Engineer: The surface this antibody Fv covers is a patch of helices, strands and loops on QueD, a putative 6-carboxy-5,6,7,8-tetrahydropterin synthase from Pyrococcus abyssi.

The target sequence is: MKRVVSIKRRIYWTKEFDSSHFLELEYESKCRRLHGHTYRVEVEIEGEPNEHGMIFDFNHLSELIKTLDHKVIVSEKWVRYEEGYVLIEKNDKLLKLPRSEVVVIDKPNVTAEYIAEWISERILENAGENVREIRVRVWEDPRSYAEITLTLKPQGS

The starting antibody is: VH: QVQLVESGGGVVQPGRSLRLSCTASGFTFSSYRMHWVRQAPAKGLEWVATISYDGSNTQYADSVKGRFTFSRDNSQDTLYLQLNSLRPEDTAVYYCAKVYYSGEWYFDYWGQGTMVTVSS VL: AIRMTQSPSSFSASTGDRVTITCRASQGISSYVAWYQQKSGKAPKFLIYKASTLQSGVPSRFSGSGSGTDFTLTINSLQSEDFATYYCQQYYSYPLTFGQGTRVEIT

Structure prediction before any mutation:
Amino acid sequence: MKRVVSIKRRIYWTKEFDSSHFLELEYESKCRRLHGHTYRVEVEIEGEPNEHGMIFDFNHLSELIKTLDHKVIVSEKWVRYEEGYVLIEKNDKLLKLPRSEVVVIDKPNVTAEYIAEWISERILENAGENVREIRVRVWEDPRSYAEITLTLKPQGS
Amino acid sequence: QVQLVESGGGVVQPGRSLRLSCTASGFTFSSYRMHWVRQAPAKGLEWVATISYDGSNTQYADSVKGRFTFSRDNSQDTLYLQLNSLRPEDTAVYYCAKVYYSGEWYFDYWGQGTMVTVSS
Amino acid sequence: AIRMTQSPSSFSASTGDRVTITCRASQGISSYVAWYQQKSGKAPKFLIYKASTLQSGVPSRFSGSGSGTDFTLTINSLQSEDFATYYCQQYYSYPLTFGQGTRVEIT
């Protein structure tokens, strides 16, 4: 350690989840139809160990992604709530699904970019002052991903 | 630290109007569905209204439908509740409340409330 | 609307007592129940979600149980700061509704 100038610490975590969605688009596209993906999420977090020696608890990441798995993901813009159901109206669809089968996200569309952003925000809500950067990648297929990087302002600045 | 601060309460006669405000800090306000909940003196809690993160979707309790209007200004991190055609039964402390996230409708943070008294 | 009925409406207890409050829904609501504590002149404080999951920072003497229509909040070994009114809330469907409250008073 005598020759070390600085230490940077980063953790990596990944998990797959199966979800269905559709996109709100002004043009013709098969993505406007309800369809599914096996998504892969990659999370990298840079920071310092907390009082328990962790930068971030992997169990929280696992629990978060579990809430998306085997669900229909929809925008809050498209939904109304009725008697334990979510009513979804968009793109000439009318769906009535049990609430437990739907994840409603507070984004204007359900693109890989917005899913990644939504995940990053859930991670941020549970990040301590020891966290400096959160990076989330969401793969819709083996060849393409969307990435969100949150660079965190030091507390007390 | 999440803070919600209500204002705009007061004493008014039946049939009059008030506008309540709630200012938010300590979280990304524009990402959260918000609610109003009220409590009549020495009574229980009553849900009043909900509004989506962007303000595009609102729902109301039957007791206030057609009289109350819920809106938000995400550039100022502020909620508004317009109370029209007020009745004595609207007398209550009005709380704004935050949900954990849009799919979970339990209120993890509450303001301290603003008192509305409707009396002749 | 789903009616939530709490029992009892009030009772007196001493520090160290085990306190049990029940909440019954007028229809099945799975585990979509939250519990709140409210002290006089204060806003409600969130305690429990999903019927049994304690919010971070809530003392372990609090516990919740139930599913379907019957739900229970238990305080094991009541402390002086626990004298308050407790509310259950269903969040299964709109309109969101609360129980009428249970006031826990000092003997």
């Amino acid at each position: 350690m005598k020759r070390v100038v600085s230490i940077k610490r980063r953790i990596y975590w990944t998990k797959e989840f199966d979800s269905s969605h559709f996109l709100e688009l002004e043009y013709e596209s098969k993505c406007r139809r309800l369809h599914g993906h096996t998504y892969r999420v990659e999370v990298e977090i840079e920071g310092e160990p907390n009082e328990h020696g962790m930068i971030f608890d992997f169990n929280h990441l696992s629990e978060l992604i579990k809430t998306l798995d085997h669900k229909v993901i929809v925008s809050e813009k498209w939904v109304r709530y009725e008697e334990g159901y979510v009513l979804i109206e968009k793109n000439d669809k009318l769906l009535k699904l049990p609430r437990s089968e739907v994840v409603v996200i507070d984004k204007p569309n359900v693109t890989a970019e917005y899913i990644a952003e939504w995940i990053s925000e859930r991670i941020l809500e549970n990040a301590g002052e020891n966290v400096r950067e959160i990076r989330v990648r969401v793969w819709e297929d083996p060849r393409s991903y969307a990435e969100i990087t949150l660079t965190l302002k030091p507390q007390g600045s | 630290q999440v803070q919600l601060v209500e204002s705009g309460g007061g004493v008014v006669q039946p049939g009059r109007s008030l506008r309540l405000s709630c200012t938010a800090s300590g979280f990304t306000f524009s990402s959260y569905r918000m609610h109003w909940v009220r409590q009549a003196p020495a009574k229980g809690l009553e849900w009043v209204a909900t509004i989506s993160y962007d303000g595009s979707n609102t729902q109301y309790a039957d007791s206030v439908k057609g009289r109350f209007t819920f809106s938000r200004d995400n550039s100022q991190d502020t909620l508004y509740l317009q109370l029209n055609s007020l009745r004595p039964e609207d007398t209550a402390v009005y709380y704004c409340a935050k949900v954990y996230y849009s799919g979970e409708w339990y209120f993890d943070y509450w303001g301290q409330g603003t008192m509305v008294t409707v009396s002749s | 609307a789903i009616r939530m009925t709490q029992s009892p409406s009030s009772f007196s207890a001493s520090t160290g007592d085990r306190v049990t409050i029940t909440c019954r829904a007028s229809q099945g609501i799975s585990s979509y129940v939250a519990w709140y504590q409210q002290k006089s002149g204060k806003a409600p404080k969130f305690l429990i979600y999903k019927a049994s999951t304690l919010q971070s920072g809530v003392p372990s003497r609090f516990s919740g149980s139930g599913s379907g229509t019957d739900f229970t909040l238990t305080i094991n070994s009541l402390q002086s700061e626990d004298f308050a009114t407790y509310y259950c809330q269903q969040y299964y469907s709109y309109p969101l509704t609360f129980g009428q409250g249970t006031r826990v008073e000092i003997t």

Analyst: Every structure and effect here comes from computation, not measurement. Numbering is sequential along each chain, not by an antibody scheme.

Engineer: Describe the change in predicted affinity from heavy Thr58Lys + Glu104Thr.

Analyst: Predicted affinity rises sharply, and this variant becomes the parent sequence. Heavy Glu104 only grazes target Arg99, while Thr104 and both residues at heavy 58 make no lasting contact. Elsewhere, heavy Thr28 and Ser31 engage target Glu121, though other contacts lapse. The contacts don't explain the gain, and neither mutation can take sole credit.

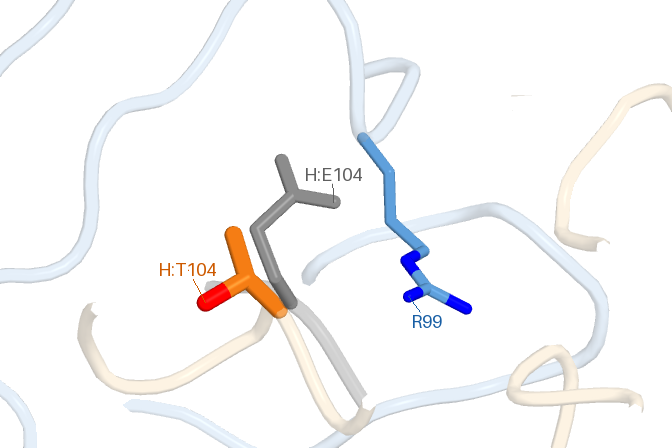
Heavy Glu104Thr beside target Arg99, with the old side chain gray, the new one orange and the target blue. Throughout, dashed lines are the polar contacts of just the one model drawn; the description keeps to bonds found in a majority of the models.

Engineer: Is heavy Tyr53Ser + Thr104Glu predicted to be deleterious?

Analyst: Yes, severely, so the parent sequence stays. Heavy Tyr53, in CDR-H2, lies against target Glu76, Lys77, Asp106 and Lys107. Serine is probably too small to cover them, but the variant has no reliably modelled pose to show this.

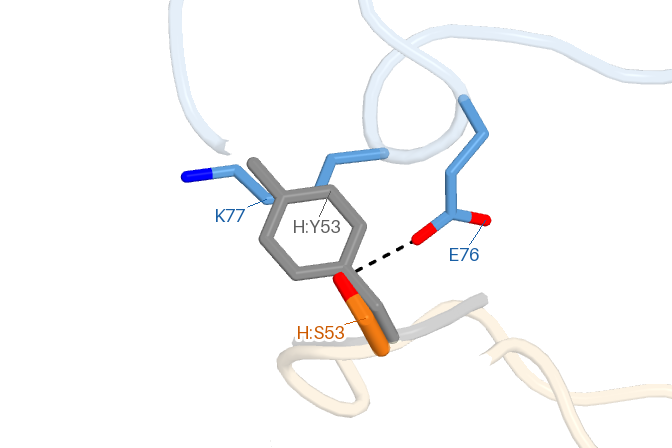
Heavy Tyr53Ser near target Glu76 and Lys77, with the old binder laid onto the new pose.

Engineer: Would the heavy Thr104Glu + Tyr106Ala variant be expected to bind less well than the parent sequence?

Analyst: No, it is predicted to bind better, and both mutations carry forward. Neither CDR-H3 position holds onto the target before or after, so the contacts leave the gain unexplained. Since heavy Glu104 returns here too, Tyr53Ser looks the likelier cause of the previous drop.

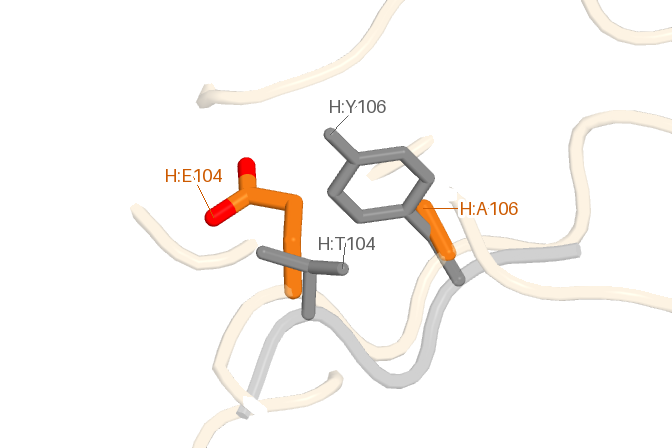
Heavy Thr104Glu + Tyr106Ala, with no target residue close enough to draw.

Engineer: Should I expect heavy Tyr53Trp + Ala106Tyr to boost binding?

Analyst: No, expect little change, and neither is kept. Tryptophan retains tyrosine's packing partners, reaches target Pro108 and hydrogen bonds to target Glu76, while heavy Tyr32 loses its hold on target Glu121. Heavy 106 stays unengaged. Either large aromatic ring seems to suit heavy 53.

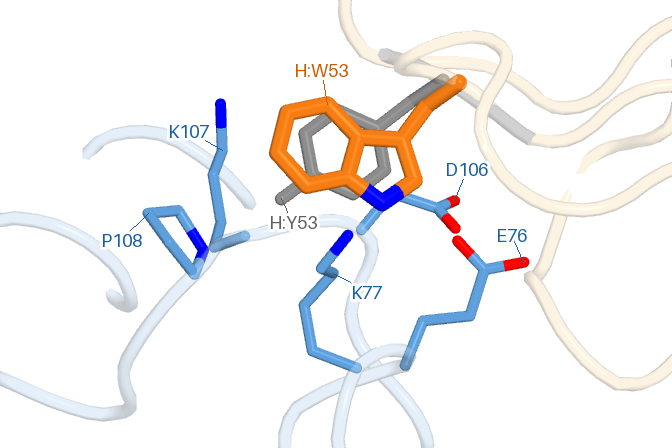
Heavy Tyr53Trp among target Glu76, Lys77, Asp106, Lys107 and Pro108.

Engineer: How does predicted affinity change with heavy Tyr100His + Ala106Tyr?

Analyst: It falls steeply, and the variant is dropped. Heavy Tyr100, in CDR-H3, rests against target Arg122 and Glu125, and its backbone hydrogen bonds to that arginine. The variant has no dependable pose. Because the preceding variant tolerates heavy Ala106Tyr, I suspect the smaller, more polar histidine covers this helix poorly.

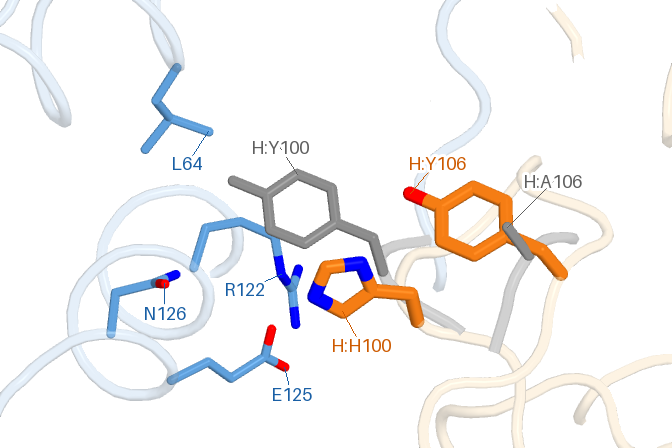
Heavy Tyr100His + Ala106Tyr with target Leu64, Arg122, Glu125 and Asn126.

Engineer: Is heavy Tyr32Phe + Ala106Tyr deleterious to predicted binding?

Analyst: No, it is about neutral, and the parent sequence stands. In CDR-H1, phenylalanine still presses against target Glu121 and Arg122 but loses tyrosine's hydrogen bond to the Glu121 backbone. That suggests the hydroxyl is dispensable, at least alongside heavy Tyr106.

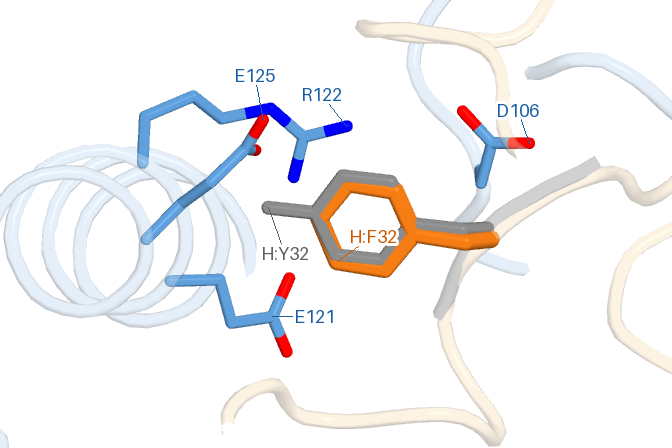
Heavy Tyr32Phe with target Asp106, Glu121, Arg122 and Glu125.

Engineer: Would heavy Phe27Tyr + Ala106Tyr be predicted to bind less well?

Analyst: No, about as well, and it is not adopted. Either ring at heavy 27, in CDR-H1, merely brushes target Leu124. Heavy Glu104 gains a salt bridge to target Arg99 while heavy Ser56 loses a hydrogen bond to target Lys77, so shifts elsewhere may cancel.

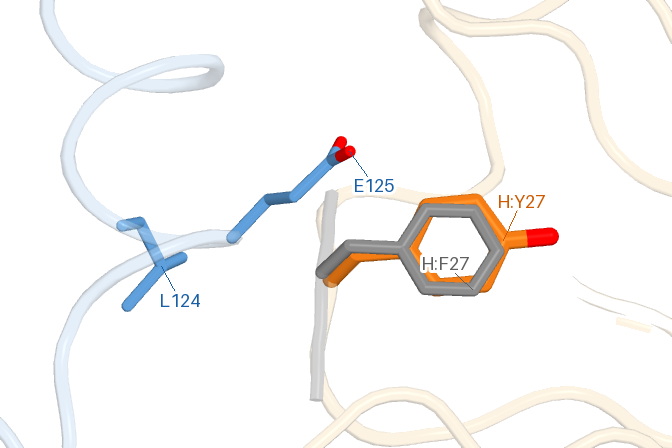
Heavy Phe27Tyr near target Leu124 and Glu125.

Engineer: Should I expect a boost from heavy Ser52Asn + Ala106Tyr?

Analyst: No, expect much the same affinity, leaving the parent sequence in place. Heavy Ser52, in CDR-H2, hardly reaches target Glu76, whereas the longer asparagine hydrogen bonds to it. That bond may only repay the cost of displacing water.

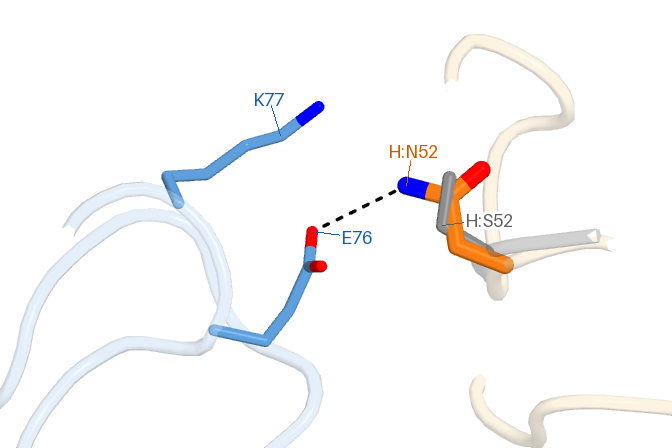
Heavy Ser52Asn beside target Glu76 and Lys77.

Engineer: Describe what heavy Ala106Tyr + light Ser93Lys does to predicted affinity.

Analyst: It rises slightly, and this becomes the parent sequence. Light Ser93, in CDR-L3, just skims target Arg99, but lysine forms a salt bridge with Glu83 in a target loop. Heavy Tyr106 again makes no stable contact, so the charge pair is the likelier contributor, though it isn't isolated.

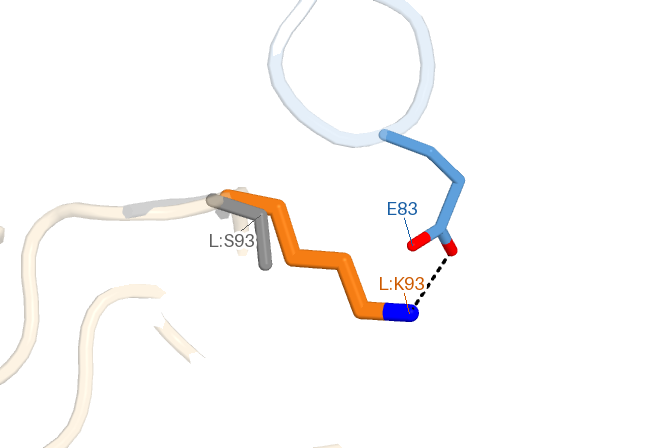
Light Ser93Lys beside target Glu83.

Engineer: Is heavy Ser30Thr + light Lys93Ser expected to harm binding?

Analyst: Yes, it is predicted to be deleterious and is discarded. Heavy 30, in CDR-H1, has no persistent contact either way. The salt bridge to target Glu83 disappears, as does light Tyr92's hydrogen bond to the target Gly84 backbone, which plausibly explains the decline.

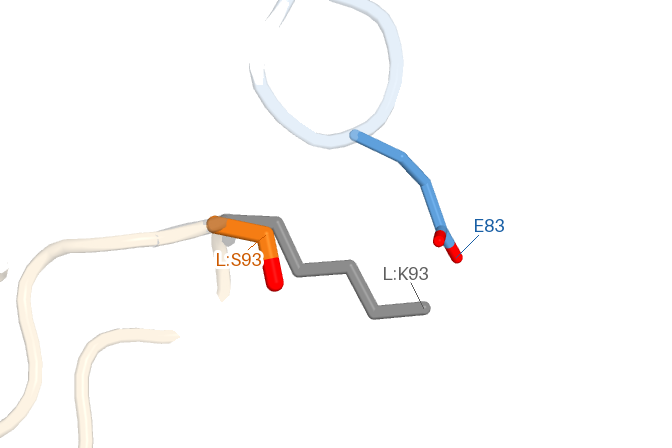
Light Lys93Ser near target Glu83.

Engineer: Would heavy Thr50Val + light Lys93Ser bind less well in the predictions?

Analyst: Yes, less well, so neither is kept. Heavy 50, in CDR-H2, stays unengaged with either side chain. Light Ser93 does touch target Glu83 here, which suggests that contact without the positive charge is a poor substitute.

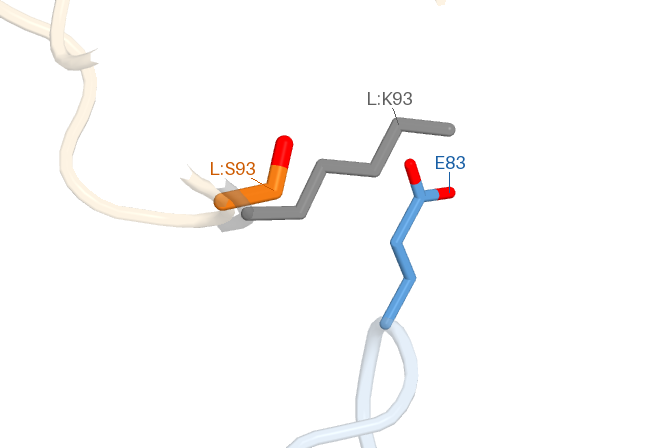
Light Lys93Ser with target Glu83.

Engineer: Should I expect heavy Thr50Val + heavy Gln59Tyr + light Lys93Ser to boost binding?

Analyst: No, expect a decline, and the parent sequence remains. Neither CDR-H2 position engages the target before or after, and light 93 again trades its salt bridge for simple contact with target Glu83. The recurring loss points to the lysine, without clearing the accompanying mutations.

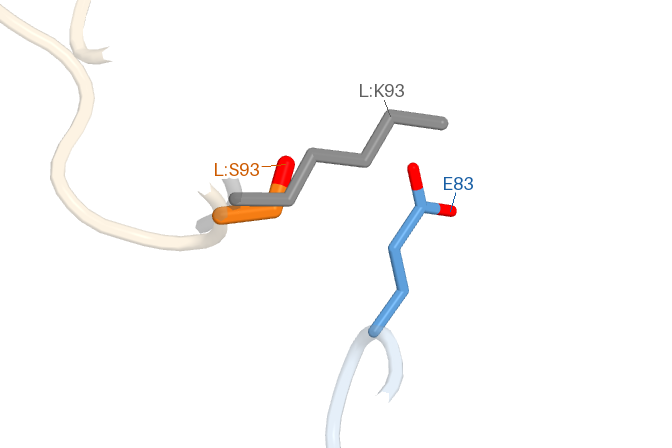
Light Lys93Ser alongside target Glu83.

Engineer: What change in predicted affinity results from heavy Gly103Asn?

Analyst: It holds steady, and glycine stays. This CDR-H3 position keeps its backbone hydrogen bond to target Arg99, while asparagine settles against target Tyr81 and Val104 and bonds to the target Val102 backbone. However, heavy Arg33 and Ser102 lose their backbone bonds to target Asp106, perhaps offsetting those additions.

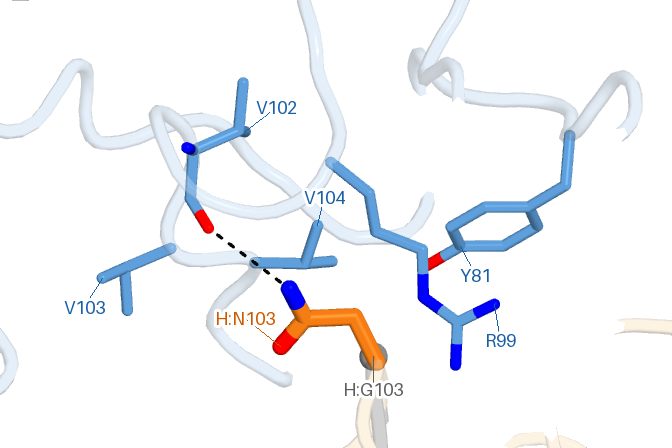
Heavy Gly103Asn among target Tyr81, Arg99, Val102, Val103 and Val104.

Engineer: Is heavy Ser102Thr + light Lys93Ser predicted to be deleterious?

Analyst: Yes, slightly, and it is set aside. Heavy Ser102, in CDR-H3, bonds through its backbone to target Asp106. Threonine also hydrogen bonds to that residue and fits against target Glu76, Val104 and Ile105. Meanwhile, the bridge to target Glu83 goes, and heavy Tyr53 loses contact with target Glu76 and Lys77. The added packing may partly compensate.

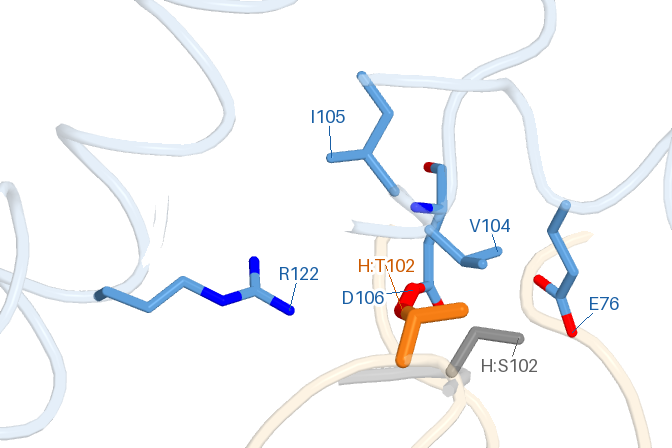
Heavy Ser102Thr with target Glu76, Val104, Ile105, Asp106 and Arg122.

Engineer: Which design comes out best overall?

Analyst: The one carrying heavy Thr58Lys + light Ser93Lys, with heavy 104 and 106 back at their starting residues. It is predicted to bind far better than the starting antibody, with a confidently modelled interface.

Its sequence is: VH: QVQLVESGGGVVQPGRSLRLSCTASGFTFSSYRMHWVRQAPAKGLEWVATISYDGSNKQYADSVKGRFTFSRDNSQDTLYLQLNSLRPEDTAVYYCAKVYYSGEWYFDYWGQGTMVTVSS VL: AIRMTQSPSSFSASTGDRVTITCRASQGISSYVAWYQQKSGKAPKFLIYKASTLQSGVPSRFSGSGSGTDFTLTINSLQSEDFATYYCQQYYKYPLTFGQGTRVEIT

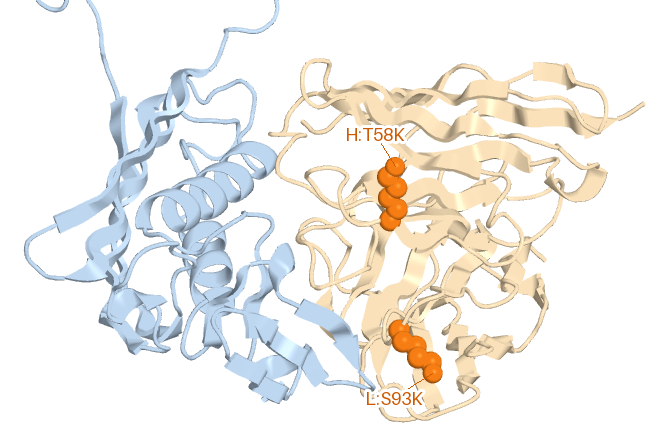
The whole final complex, with the target pale blue, the binder pale orange and side chains that differ from the start as orange spheres.

Engineer: What does this target want from a binder?

Analyst: The predictions favor aromatic rings laid across its charged surface: tyrosine or tryptophan at heavy 53, tyrosine at heavy 100, and tyrosine or phenylalanine at heavy 32. Heavy Tyr101 and Trp105 also cover target Trp118 and Tyr81 respectively, though no variant probes them.

They also favor complementary charge, most clearly lysine at light 93 facing target Glu83. Heavy Arg33 and Lys98 similarly pair with target Glu76 and Glu125, while the backbones of heavy Gly103 and light Tyr91 and Tyr92 hold target Arg99. Heavy Lys58 is worth retaining because it accompanies the large predicted gain, although no contact explains its role and no variant isolates it.

The predictions argue against serine at heavy 53, histidine at heavy 100 and losing the charge at light 93, though each comes paired with other mutations. Nor do they reliably reward extra hydrogen bonds, as asparagine at heavy 52 or 103 shows.